# Side-chain replacements in a minibinder against a PDZ domain-containing protein

The target is a PDZ domain-containing protein from Candidatus Rokubacteria bacterium.

Target sequence: MRLTSMPRAMVGERISAEFGFLLRDPEVQGGEATGRVGTTVPAIASVIRGGAADRAGLEAGDVILQINEQPVLSRDGAREALADASPERPLSLTVRRGGSRLSVTLPSP

Starting binder sequence: PPGERLSEEELRFYRKELRFLQRFARRHERDLKRRGIFTPENREVLREFRRDIALFKRWIRENA

This is the structural model for those sequences.
Amino acid sequence: MRLTSMPRAMVGERISAEFGFLLRDPEVQGGEATGRVGTTVPAIASVIRGGAADRAGLEAGDVILQINEQPVLSRDGAREALADASPERPLSLTVRRGGSRLSVTLPSP
Amino acid sequence: PPGERLSEEELRFYRKELRFLQRFARRHERDLKRRGIFTPENREVLREFRRDIALFKRWIRENA
């Protein structure tokens, strides 16, 4: 995580937690040089039982392709898009599951 | 640099965000344990999340 983007990344993490999911890189950074953290396409790491993500049918392992109007190319990008979102509004996700693209709308929590 | 320090309002906001994330991590871990699914995979997910929380806490302190 880059220092200049730290606060927005953590706001994004809070938003995902409010909607009931956590993200991860498919490979956590493997070296002590952490400048590569969040540079791979993110996936749903866990889904909170009974949360908005669970109710909308998101599953662990879903690869995030788009959040609302923003295509996602990295975990950092996903967290930026989440930081622009609001827990007061539904959250639109496009994910890849298996060979399929799925559009999922998470209700406001 | 001193010109990039957080305002009092920003500090208050980010400390509130930090507390939320810390509480969420604890609640989620308890839920996973209660459900019997605190697997090695889910433990690793929470470890990564907590690592990010620790980095955020450090960032707040360094920019206070």

All structures and binding changes here are computed predictions, not measurements.

## L21K and L55F

Q: The starting binder is the first template, the design to beat. How do L21K (helix 1) and L55F (helix 2) fare together?

A: The calculation strongly disfavors them, so the template stays. Binder L21 lies against target E13 and R14, while L55 only grazes target M6. The variant cannot be placed reliably. A charge at 21 or a ring at 55 may fit poorly, but their effects are inseparable.

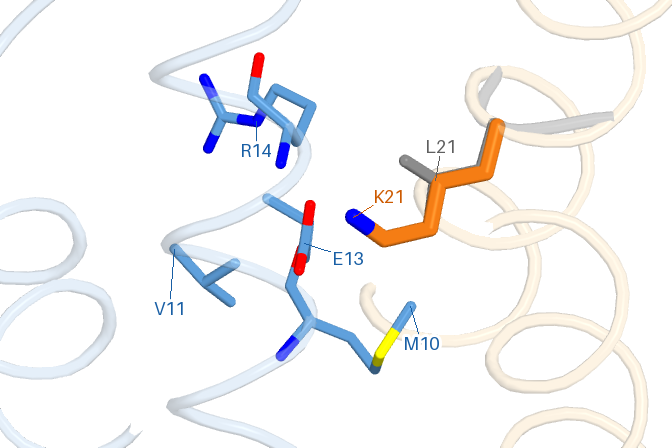
L21K laid onto the template's pose near target M10, V11, E13 and R14, with the old side chain gray, the new one orange and target residues blue. Only one of the repeated predictions is pictured each time, with dashes for its possible hydrogen bonds; the text counts only contacts that most of the models share.

## R35A and W59V

Q: What happens when R35A and W59V shorten a side chain on each helix?

A: Predicted affinity falls sharply, and the template is kept. Binder R35 touches the like-charged target R49. Binder W59 covers target L3, M6 and P7 and hydrogen-bonds to L3's backbone. No dependable pose emerges. Valine's much smaller nonpolar surface is a plausible cause, though it is not isolated.

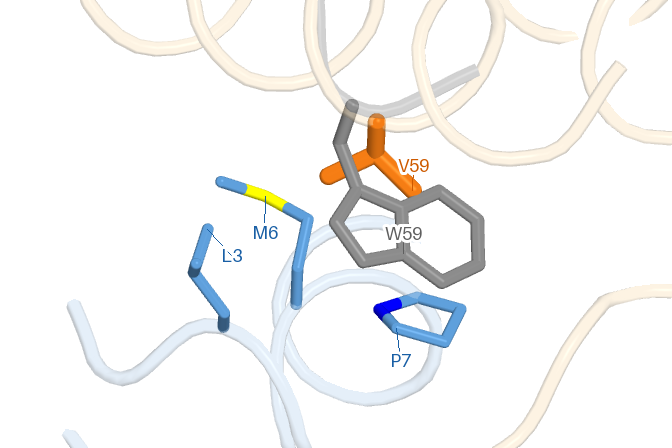
W59V laid onto the template's pose near target L3, M6 and P7.

## N42F

Q: What does an aromatic ring, N42F, do on helix 2?

A: Predicted affinity is essentially unchanged, so N42 stays. The asparagine skims target A45 and S46, whereas phenylalanine rests against S46. A small polar serine probably offers the ring little to bury.

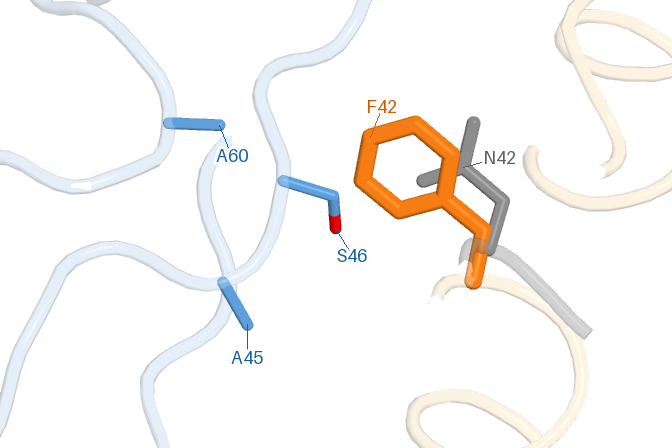
N42F with target A45, S46 and A60.

## E48R and F56K

Q: How do two positive replacements on helix 2, E48R and F56K, perform?

A: They are predicted to weaken binding greatly and are dropped. Binder E48 forms a salt bridge with target R24, and F56 sits against target M6 and M10. The variant's placement is uncertain. Either charge reversal near arginine or a charge among methionines could be responsible.

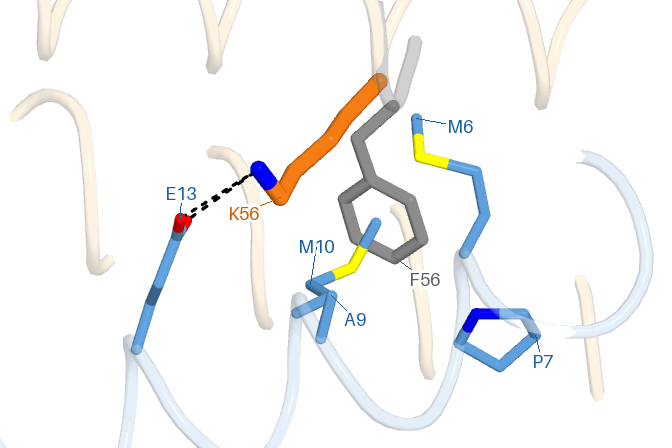
F56K with target M6, P7, A9, M10 and E13.

## D52Y

Q: What follows from D52Y on helix 2?

A: Predicted affinity drops steeply, and the template stands. Binder D52 touches target M10 and, despite the nearby acid of target E13, forms salt bridges with target R75 and R79. With tyrosine, no trustworthy pose remains. The site probably needs negative charge, a small side chain, or both.

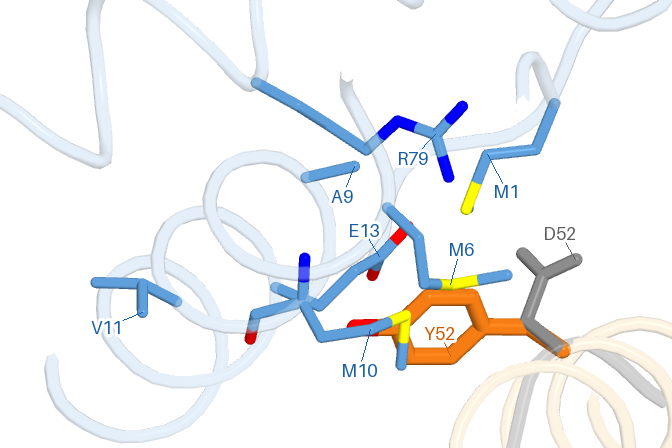
D52Y laid onto the template's pose near target M6, M10, E13 and R79.

## F49L

Q: How does the binder respond to F49L on helix 2?

A: The calculation favors this variant, which becomes the template. Phenylalanine and leucine both contact target E13 and L22, so the contacts alone do not explain the gain. The smaller, more flexible leucine may settle there more comfortably.

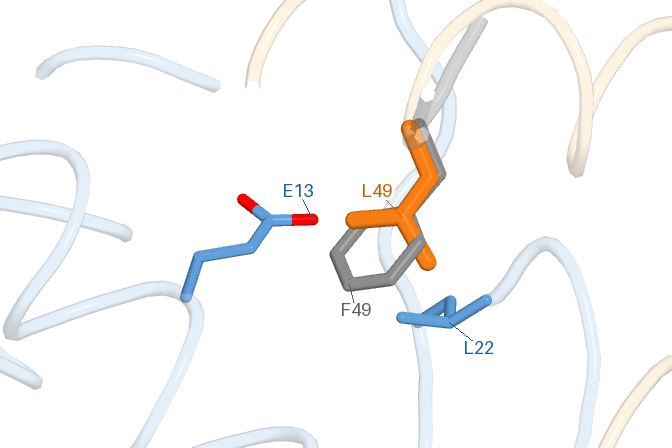
F49L with target E13 and L22.

## E17F and W59V

Q: What comes of pairing E17F on helix 1 with W59V?

A: The pair is heavily disfavored by the calculation and is discarded. Binder E17 forms a salt bridge with target R14, while W59 lies over target M6 and P7. The modelled complex becomes unreliable. W59V has now appeared in two large losses, which casts suspicion on it without clearing E17F.

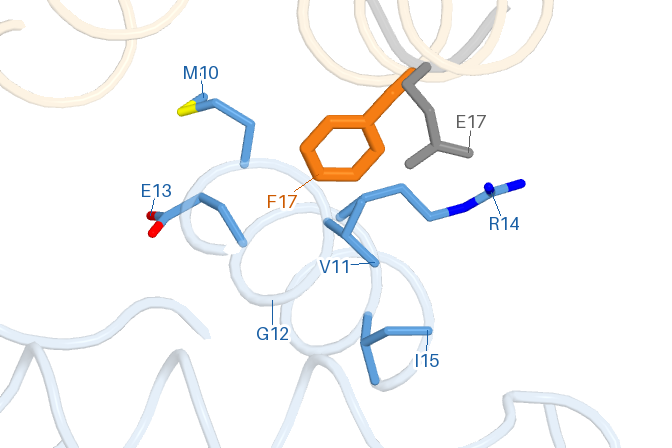
E17F laid onto the template's pose near target M10, V11, E13 and R14.

## K16R

Q: What is the effect of K16R on helix 1?

A: Predicted affinity rises, and R16 joins the template. Neither side chain touches the target consistently. Elsewhere, target M10 trades contact with binder L21 and D52 for Y14 and E17, and D52 settles against target E13. The benefit is presumably indirect, perhaps a small change in how the helices sit.

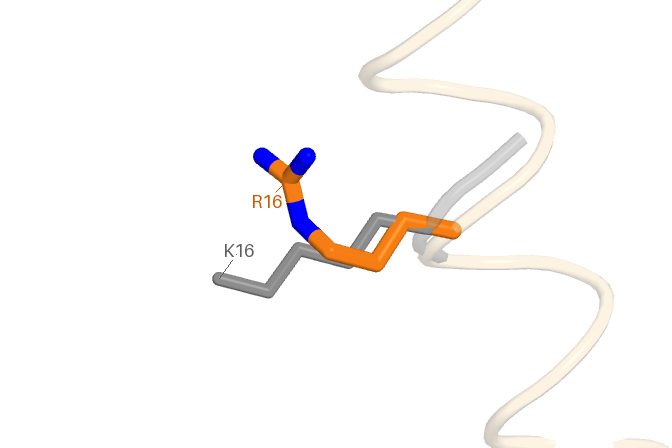
K16R, with no target residue close enough to be drawn.

## V45T

Q: What does V45T do on helix 2?

A: It is predicted to weaken binding, so valine stays. Both residues meet target L22 and A45. Threonine swaps a methyl for a hydroxyl while keeping a similar shape, suggesting that this patch prefers nonpolar surface.

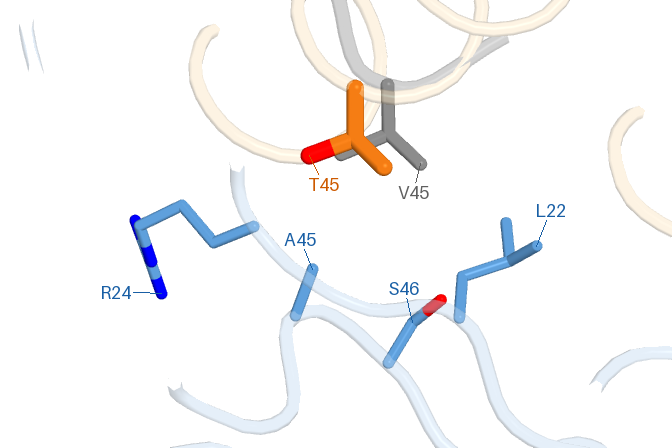
V45T with target L22, R24, A45 and S46.

## E48K

Q: How does reversing a charge with E48K fare?

A: Predicted affinity falls, leaving the template unchanged. The salt bridge to target R24 disappears, and lysine leans against target D25 instead. Target M10 also loses binder Y14 and E17 while regaining D52. Positive charge near R24, or this rearrangement, may explain the cost.

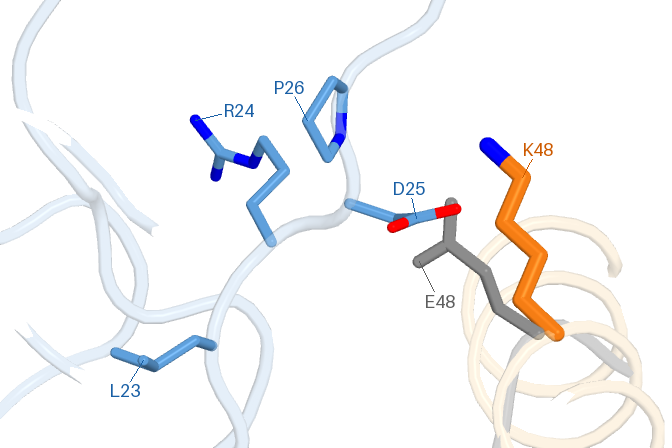
E48K with target L23, R24, D25 and P26.

## F24Y and D52W

Q: What results from F24Y on helix 1 with D52W on helix 2?

A: A large fall in predicted affinity rules out the pair. Binder F24 nestles against target A17, L22 and I48, and D52 pairs with target R75 and R79. No convincing pose is found. Tryptophan, like tyrosine earlier, replaces that acid with bulk, although the new hydroxyl at 24 may also contribute.

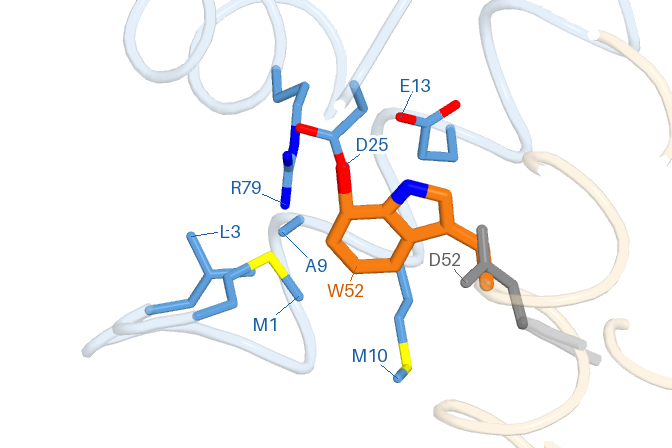
D52W with target M10, E13, D25 and R79.

## V45A

Q: How does a smaller side chain, V45A, compare?

A: The calculation disfavors it, and V45 is retained. Alanine hardly reaches target L22 and A45, and binder L21 loses target R14. New contacts form, binder L46 with target L22 and a salt bridge from binder E41 to target R24, but apparently do not compensate. Position 45 seems to need both valine's size and its nonpolar character.

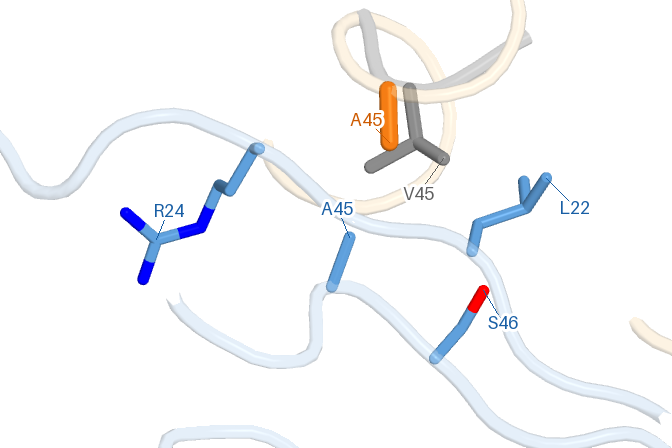
V45A with target L22, R24, A45 and S46.

## E17N and E29Q

Q: What happens when E17N and E29Q turn two helix 1 acids into amides?

A: Together they are predicted to strengthen binding, and both enter the template. Binder N17 keeps contact with target M10 and R14, exchanging the R14 salt bridge for a hydrogen bond. Position 29 has no lasting target contact either way. That salt bridge appears dispensable, but neither replacement can be credited alone.

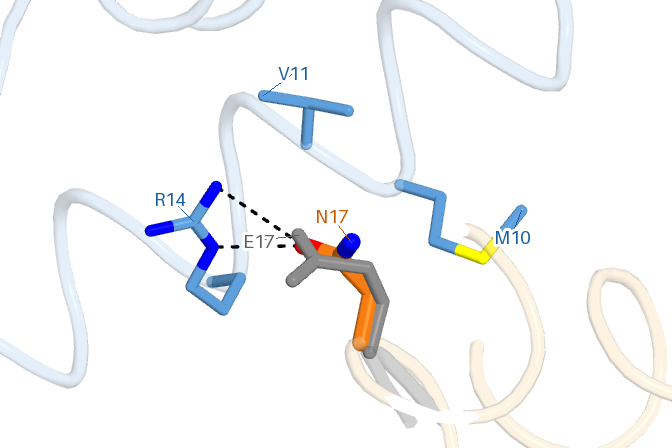
E17N with target M10, V11 and R14.

## R35E

Q: What does the charge reversal R35E do on helix 1?

A: Predicted affinity holds about level, so R35 remains. Glutamate keeps contact with target R49 and turns a like-charge pairing into a salt bridge. Water may screen charges at this target loop, making the bridge worth little.

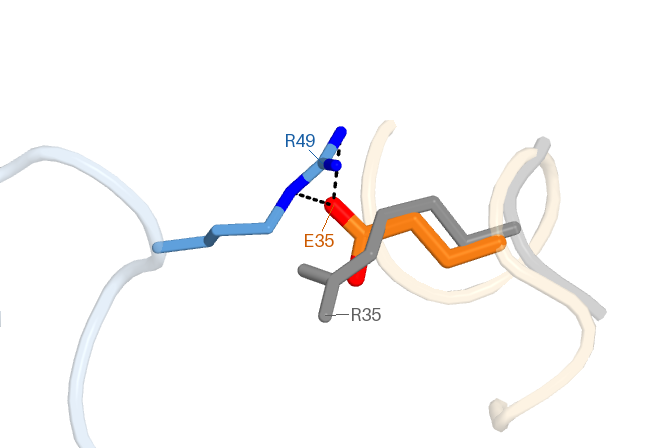
R35E with target R49.

## R35M

Q: And what about the uncharged R35M?

A: The calculation is again indifferent, and the template stays. Methionine touches target R49 without the like-charge pairing. Positive, negative and neutral side chains thus perform similarly, suggesting that charge matters little here.

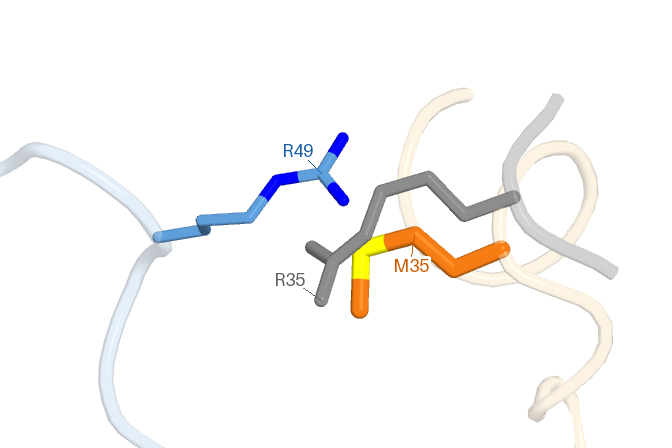
R35M with target R49.

## E48D

Q: How does a shorter acid, E48D, perform?

A: Predicted binding hardly changes, so E48 is kept. In this template, glutamate only brushes target L23 and R24. Aspartate instead touches target D25, with no evident penalty for their like charges. Position 48 seems to accept either acid without needing a salt bridge.

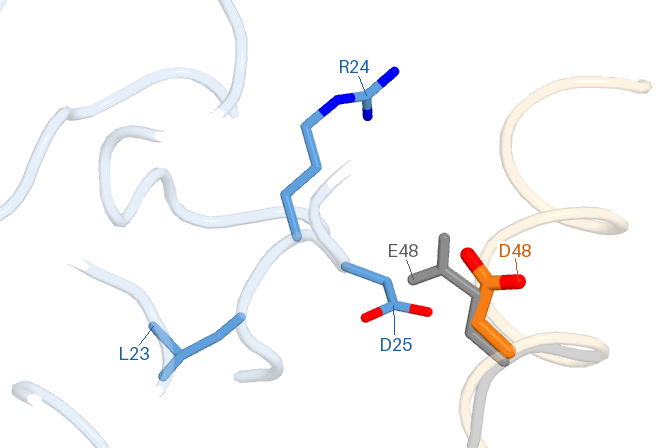
E48D with target L23, R24 and D25.

## F24L and N42Q

Q: What do F24L on helix 1 and N42Q on helix 2 do together?

A: They are predicted to weaken binding severely and are not adopted. The binder moves on the target, leucine loses F24's contacts with target A17, L22 and I48, and binder W59 leaves target M10. Neither residue at 42 holds a target contact. Losing the ring is the likelier cause, though it is not tested alone.

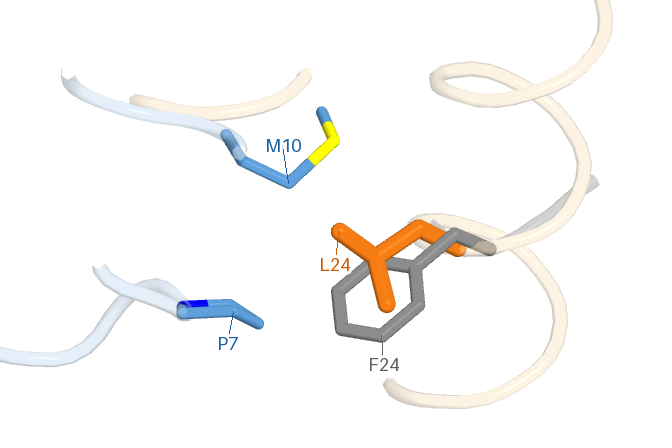
F24L, with the old binder laid onto the new pose, near target P7 and M10.

## What this target wants from a binder

The best design carries K16R, E17N, E29Q and F49L. Its interface is modelled with confidence, and the calculation favors it strongly over the start.

Final binder sequence: PPGERLSEEELRFYRRNLRFLQRFARRHQRDLKRRGIFTPENREVLRELRRDIALFKRWIRENA

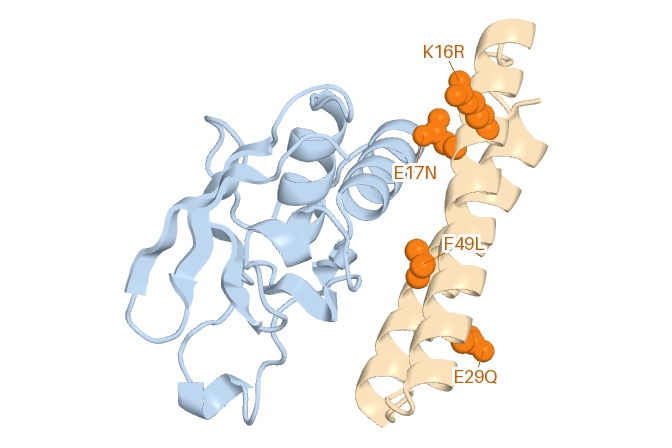
The final complex, with the target pale blue, the binder pale orange and side chains that differ from the start as orange spheres.

The predictions favor nonpolar side chains across both binder helices. Y14, F56 and W59 cover the target helix around M6, P7 and M10, while F20 and L21 lie along target R14. F24 sits against target A17, L22 and I48, with V45 and L49 also meeting L22. Single replacements support valine at 45 and leucine at 49. The case for keeping L21, F24, F56 and W59 rests on paired changes and is less certain.

Among polar positions, the predictions favor aspartate at binder 52, facing target R75 and R79, and arginine at 16, which seems to act indirectly. Asparagine at 17, hydrogen-bonded to target R14, is favored together with Q29. Positions 35 and 42 appear tolerant.

The calculation argues against aromatic bulk at 52, positive charge at 48, and smaller or polar residues at 45. An added salt bridge does not by itself guarantee higher predicted affinity.